Student: The target is an SRPBCC domain-containing protein from Kineosporia.

Target sequence: MSTYVQLGRIEAGLPPALVDDDAAVATERLVYVRRVVPGTAGHVWQVLVSPEGTSVWLGHGAVLAGRGETYISDEGDAGVVRSFHPLEQLRLSWQDGAQDESSLVELDLTPVAGGTRLRLWHEGLPPAMRRAMQEKWEHRLDDFARTCL

Starting binder: EREARAKLERYLDTIIRLAADPDAKEHLRKIKRELSGLPTVEELRAFVARVEEEAKTSKHPRPLGLFASAARRALDRMQ

Modelled complex:
């Protein structure tokens, strides 16, 4: 199953070897968003995991309280913090509050020229949800960059 | 008012499902039973305030606080 794996404006131009490597990664992850945002990795991380930031990209009222802790948004999205590596990566389980099944969201940061690269993967989603969630995460990361950074 | 109670019950169901500690789950189930009997938004609001206060001395402060915070915001939006 190969889904849409090309996100943002620069992945389409990769060399064939990088495209093959990206395709292998994309085969393991079904929803993927890549953005370069302004700011250092330190600043971007601080805002990303703050209540102000998480309210924008994760859901209103959602607070990341620490590894193993539950989060829940006003919209009903919820999950558990699975890993928390400052300046580098976080992993969350995720579920629509009405559903019992959960999936995994991973987000990492890398310093790059001009800012910080954010990459978000969302795996374990039913095929029917993937396009909608792809669009949702794209909008949420764009909104995060626009309003918080 | 029936919509407000239903929303708060959904928050509790989600938090109960995600909680790892069986004792925390049981405490939250008791809170859910108490919630189901409340008829008005004012009683729901007072109840949520009591849960918020209880969280300060509870053996399970985080799940109670999580519910109380989400519930208060939901009730505020309905006023």
């Amino acid at each position: 199953m190969s889904t849409y794996v090309q996100l943002g404006r620069i992945e389409a131009g990769l060399p064939p070897a990088l495209v093959d490597d990206d395709a292998a990664v994309a085969t393991e992850r079904l929803v993927y968003v890549r953005r370069v945002v302004p700011g250092t990795a330190g600043h971007v991380w601080q805002v990303l995991v703050s209540p102000e930031g998480t309210s924008v990209w994760l859901g209103h009222g959602a607070v990341l309280a620490g590894r193993g802790e539950t989060y829940i948004s006003d919209e009903g999205d919820a999950g558990v913090v699975r890993s928390f590596h400052p300046l580098e990566q976080l992993r969350l389980s995720w579920q629509d509050g009405a559903q019992d099944e959960s999936s995994l969201v991973e987000l990492d940061l890398t310093p790059v020229a001009g800012g910080t690269r954010l990459r978000l993967w969302h795996e374990g989603l039913p095929p029917a949800m993937r396009r909608a969630m792809q669009e949702k995460w794209e909008h949420r990361l764009d909104d995060f960059a626009r309003t918080c950074l | 008012e029936r919509e407000a109670r239903a929303k708060l019950e959904r928050y509790l169901d989600t938090i109960i499902r995600l909680a790892a500690d069986p004792d925390a789950k049981e405490h939250l189930r008791k809170i859910k039973r108490e919630l189901s009997g409340l008829p008005t938004v004012e009683e729901l609001r007072a109840f949520v305030a009591r849960v918020e206060e209880e969280a300060k001395t509870s053996k399970h402060p985080r799940p109670l606080g999580l519910f109380a915070s989400a519930a208060r915001r939901a009730l505020d939006r309905m006023q």

Tutor: All structures and binding effects here are computational predictions, not experimental measurements.

Student: What does R17K do to the starting binder?

Tutor: R17K is predicted to strengthen binding. On binder helix 1, arginine forms a salt bridge with target D100 and hydrogen bonds to the backbone of G97 and Q99. Lysine instead bonds to the backbone of A98 and D100, and may fit this loop better. Binder T14 also gains a bond to target A98, and binder I15 meets target I72, though binder R62 loses its packing against target E69. This candidate becomes the reference, on which further changes are made.

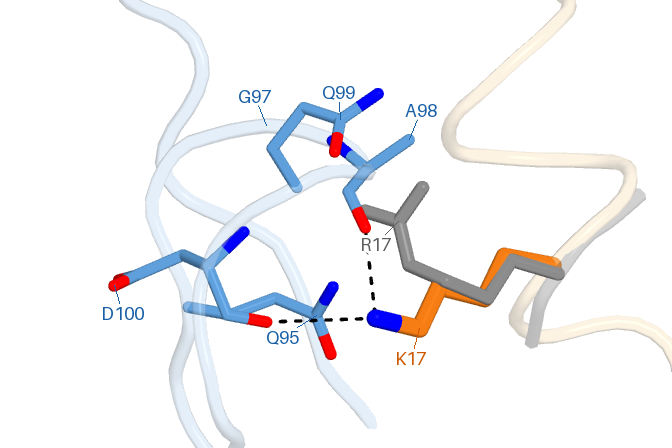
R17K beside target Q95 and G97 to D100, with the old side chain gray, the new one orange and target residues blue. These views use one predicted model apiece and draw its polar contacts as dashes; some don't hold up in repeat predictions, and the text doesn't count them.

Student: What about R73H, on helix 4?

Tutor: R73H scores far below the reference. Arginine lies against target D74 and forms a salt bridge that the shorter, mostly neutral histidine is unlikely to replace. This candidate cannot be placed reliably on the target, so its contacts are unknown.

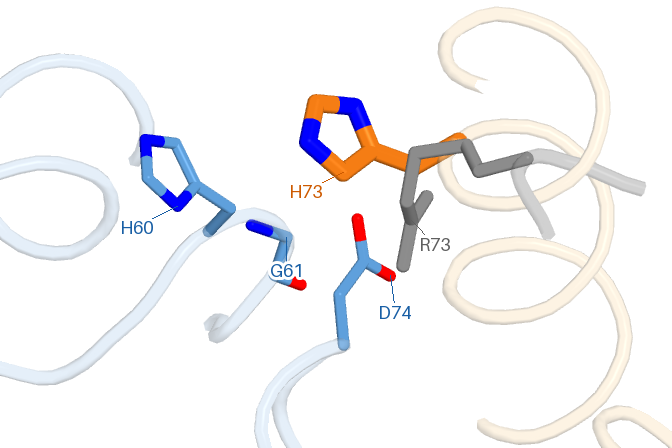
R73H with target H60, G61 and D74.

Student: And R62P, on the same helix?

Tutor: R62P is a poorer predicted binder. The salt bridge to target E69 disappears, and proline only grazes that residue. Losing the charge pair is the likely cost.

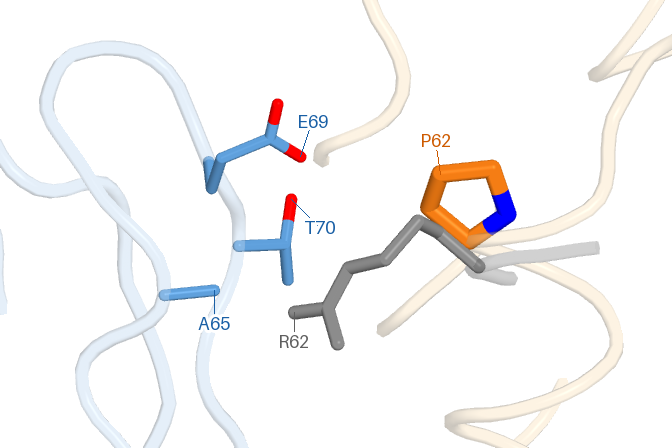
R62P with target A65, E69 and T70.

Student: How does L18I fare?

Tutor: L18I is predicted to weaken binding greatly. From helix 1, leucine rests on the target's strand residues T70, A78 and G79. Isoleucine trades A78 for Q95, while binder K7 gains a hydrogen bond to the backbone of target D74. Both side chains are hydrophobic and equal in size, so branching nearer the backbone probably suits this surface badly.

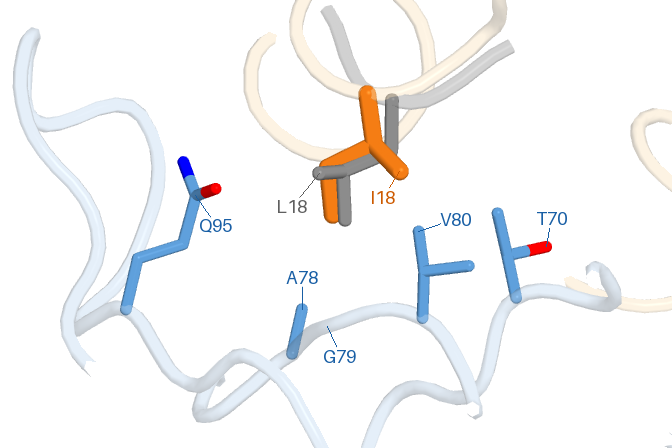
L18I with target T70, A78, G79, V80 and Q95.

Student: What happens with L66W?

Tutor: L66W is a far poorer predicted binder. Leucine on helix 4 nestles against target T70 and I72. Tryptophan may be too bulky for that space, but there is no dependable model of its complex to confirm this.

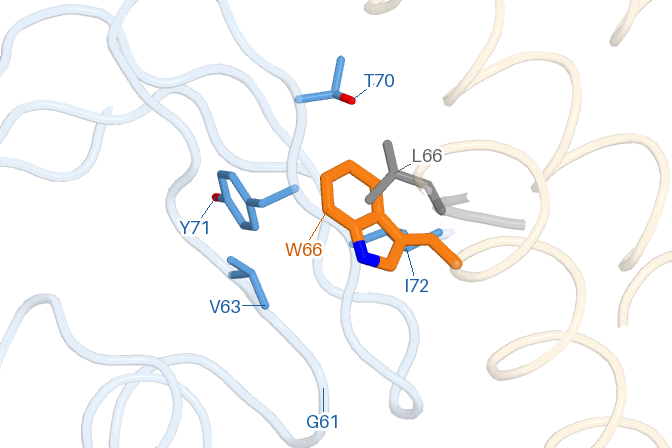
L66W with target G61, V63, T70, Y71 and I72.

Student: What does Y11A do?

Tutor: Y11A is predicted to destabilize the complex. Tyrosine on helix 1 covers target I72 and D74 and hydrogen bonds to the D74 backbone. Alanine hardly reaches I72, and binder I15 loses its contact there too, so this hydrophobic patch is probably less well buried.

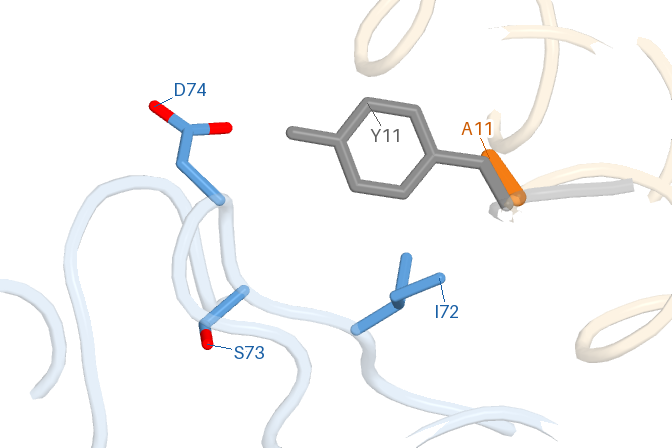
Y11A with target I72, S73 and D74.

Student: How does R62G compare?

Tutor: R62G scores below the reference. Glycine gives up the salt bridge to target E69 and makes no lasting contact. Glycine and proline can both disturb a helix, so neither candidate separates the lost charge from an effect on the binder's backbone.

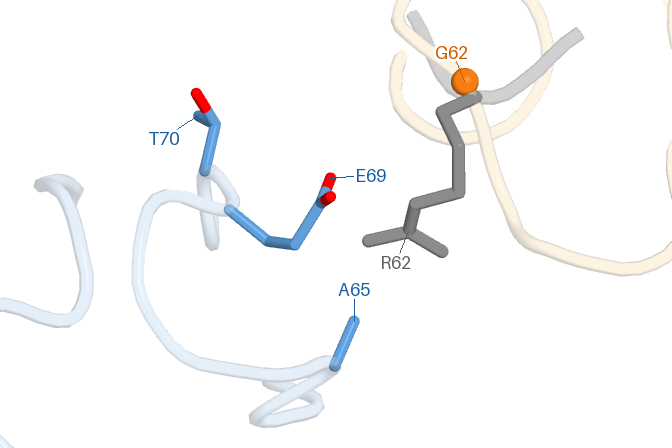
R62G with target A65, E69 and T70.

Student: What about Y11L?

Tutor: Y11L is predicted to weaken binding. Leucine still meets target I72, but both the packing and the hydrogen bond at D74 are gone, and binder I15 again parts from target I72. Hydrophobic character alone seems insufficient here.

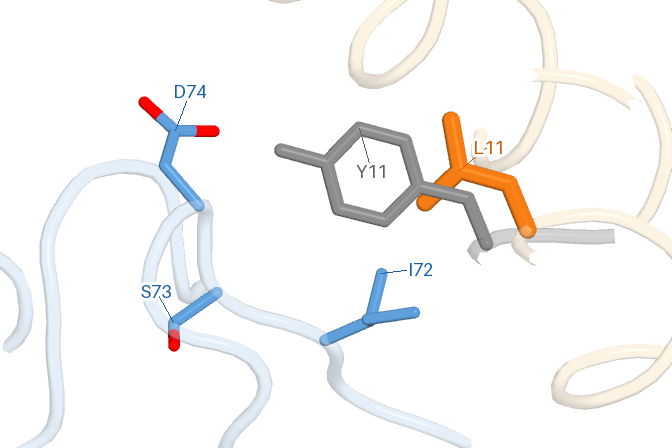
Y11L with target I72, S73 and D74.

Student: And K17Y?

Tutor: K17Y gives a poorer predicted binder. Tyrosine leans on target Q95 and D100 and keeps the bond to the D100 backbone, but loses lysine's packing and hydrogen bond at A98. A flexible chain ending in an amine may suit the loop's backbone oxygens better.

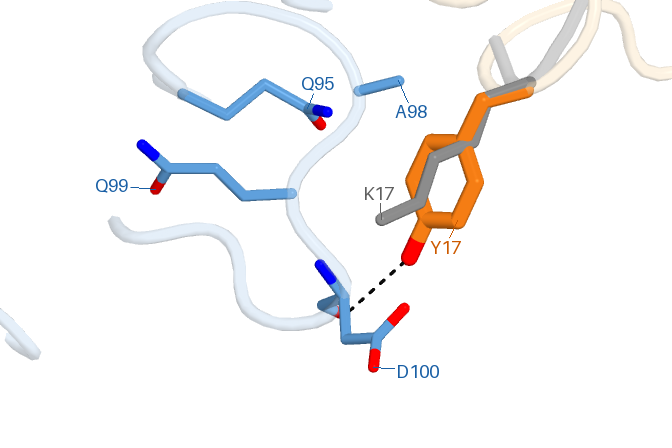
K17Y with target Q95, A98, Q99 and D100.

Student: Where does Y11R land?

Tutor: Y11R scores far below the reference. Arginine retains the contact with target I72 and the bond to the D74 backbone, while its packing shifts from D74 to G76. That hardly explains so large a drop, though a charge beside hydrophobic I72 may be costly.

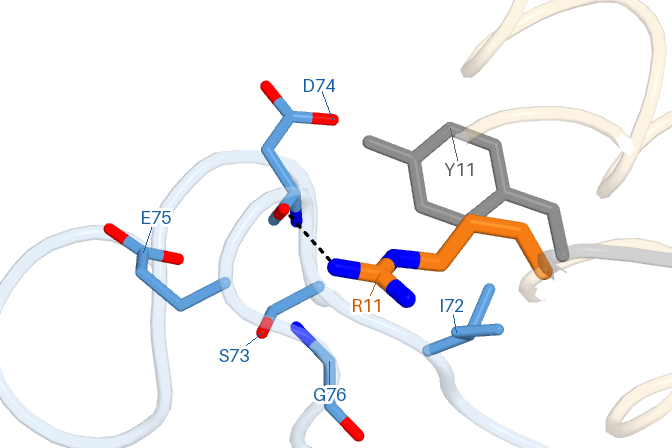
Y11R with target I72 through G76.

Student: What does A70V do?

Tutor: A70V is predicted to stabilize the complex. Alanine on binder helix 4 only brushes target D74, whereas valine reaches target I72, and binder R62 regains its packing against target E69. The two extra methyl groups plausibly fill space at the hydrophobic patch. The reference now carries R17K/A70V.

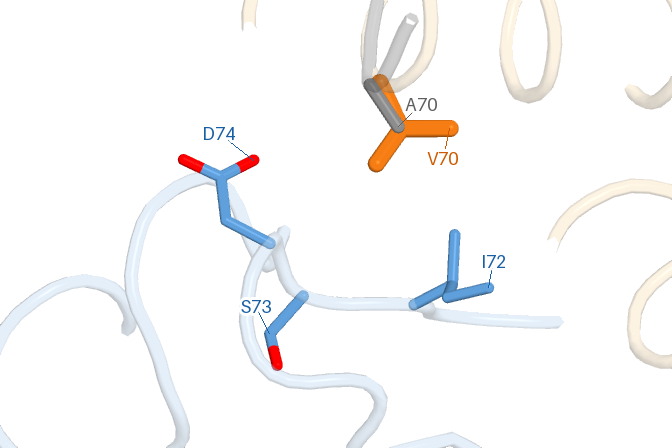
A70V with target I72, S73 and D74.

Student: How does Y11L behave in this reference?

Tutor: Here Y11L is a much poorer predicted binder. Leucine again keeps target I72 and loses both interactions with D74, and this time binder T14 comes away from target I72. The added valine evidently does not make tyrosine dispensable.

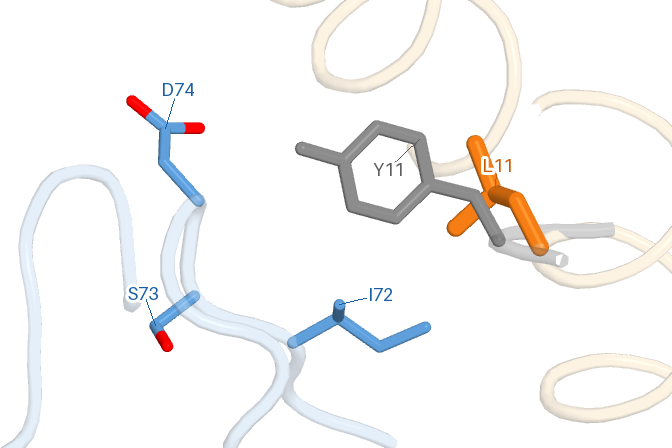
Y11L with target I72, S73 and D74.

Student: What about P63Q?

Tutor: P63Q scores about level with the reference. Proline on helix 4 has no persistent target contact, and glutamine merely skims target T70, apparently too lightly to matter. The reference keeps proline.

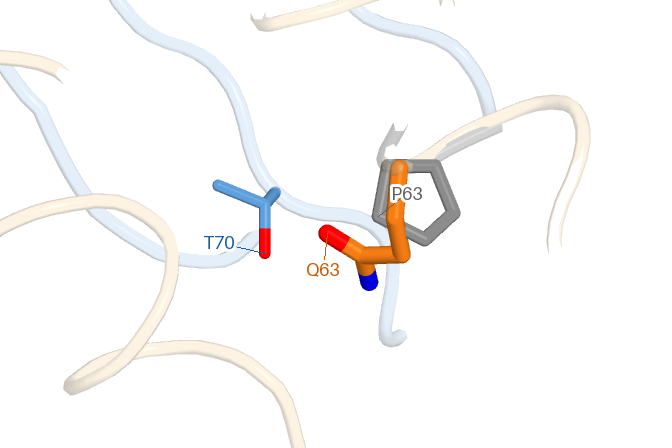
P63Q with target T70.

Student: And H27A?

Tutor: H27A leaves predicted binding essentially unchanged. Neither histidine nor alanine at this helix 2 position engages the target consistently, which fits a site outside the interface. The change is not carried forward.

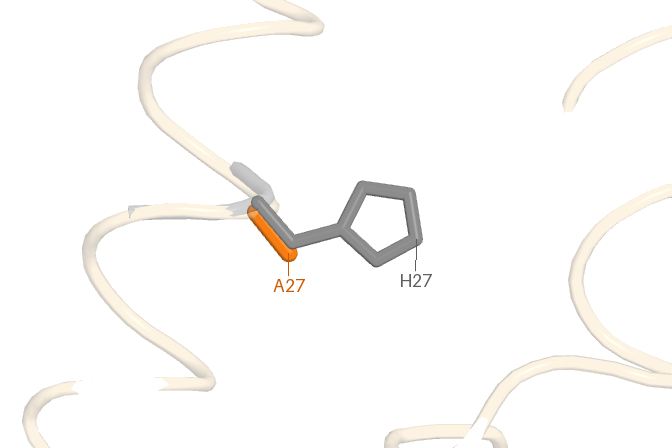
H27A, with no target residue near enough to draw.

Student: What happens with Y11K?

Tutor: Y11K is predicted to destabilize the complex severely. Like tyrosine, lysine contacts target I72 and D74 and bonds to the D74 backbone, although binder R73 loses its packing against that aspartate. The contacts explain little, but a flexible, charged chain may be a poor substitute for a broad, rigid ring even when it touches the same residues.

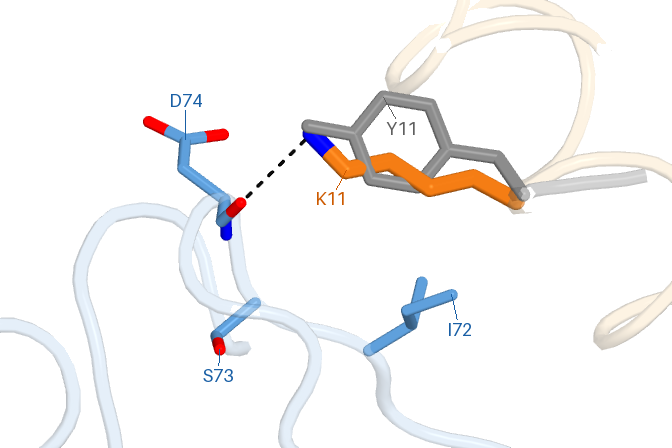
Y11K with target I72, S73 and D74.

Student: How does T14V fare?

Tutor: T14V is about as good a predicted binder as the reference. Threonine on helix 1 touches target I72 and hydrogen bonds to the A98 backbone. Valine lacks the hydroxyl but sits against I72, G97 and A98, so added packing may offset the lost bond. Threonine stays.

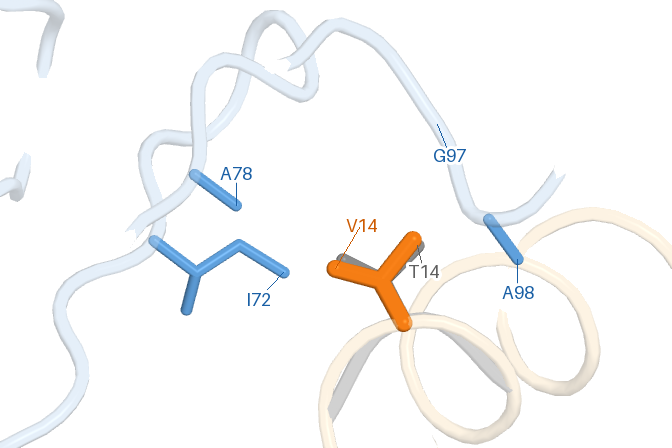
T14V with target I72, A78, G97 and A98.

Student: What does R73Q do?

Tutor: R73Q is predicted to weaken binding sharply. Glutamine leaves target D74 for H60, touching it and bonding to its backbone. Binder Y11 gains a hydrogen bond to target D74, while binder L18 loses contact with target V80. The new hydrogen bonds apparently cannot replace arginine's salt bridge, a reading that also fits R73H.

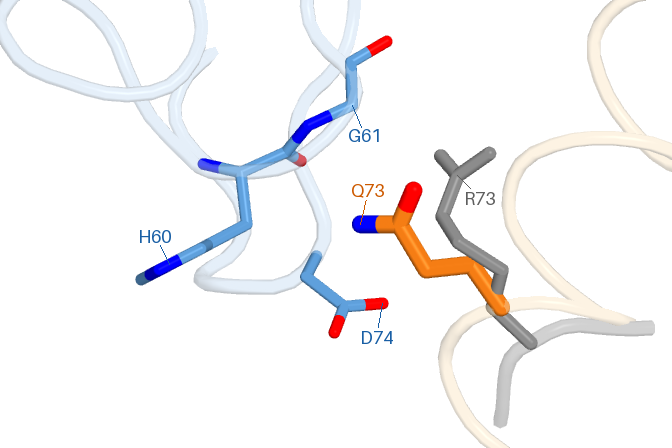
R73Q with target H60, G61 and D74.

Student: Which candidate is best overall?

Tutor: R17K/A70V, which is a far better predicted binder than the start and has a confidently modelled interface.

Its sequence is: EREARAKLERYLDTIIKLAADPDAKEHLRKIKRELSGLPTVEELRAFVARVEEEAKTSKHPRPLGLFASVARRALDRMQ

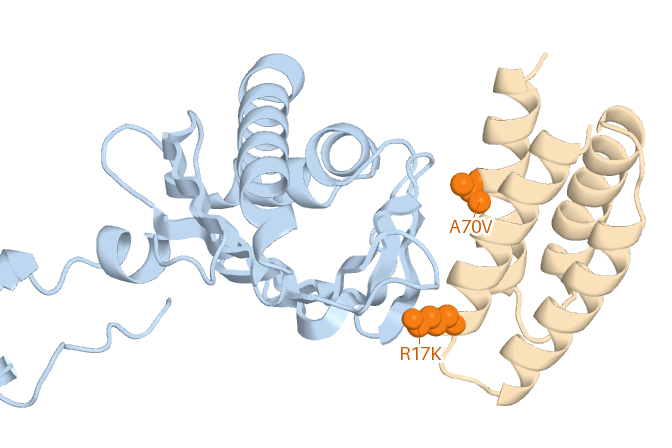
The whole final complex, with the target pale blue, the binder pale orange and the R17K/A70V side chains as orange spheres.

Student: So what does this target want from a binder?

Tutor: The predictions favor a closely fitted hydrophobic center on the target's strands. Binder Y11, T14, I15, L66 and V70 surround target I72, with valine preferred to alanine at binder position 70. Binder L18 covers target T70, A78, G79 and V80. Position 11 favors tyrosine over every alternative tried, probably because it combines a ring with a hydrogen bond, while position 14 accepts threonine or valine.

Around that center, they favor positive side chains. Binder R73 and R77 pair with target D74, although no candidate tests R77. Binder R62 pairs with target E69, and lysine at binder position 17, preferred to arginine or tyrosine, bonds to the backbone of target A98 and D100.

Changes at binder positions 27 and 63 make little predicted difference. The things to avoid are removing the arginines at 62 and 73, putting isoleucine at 18 or tryptophan at 66, and replacing Y11 with a small, aliphatic or positively charged side chain.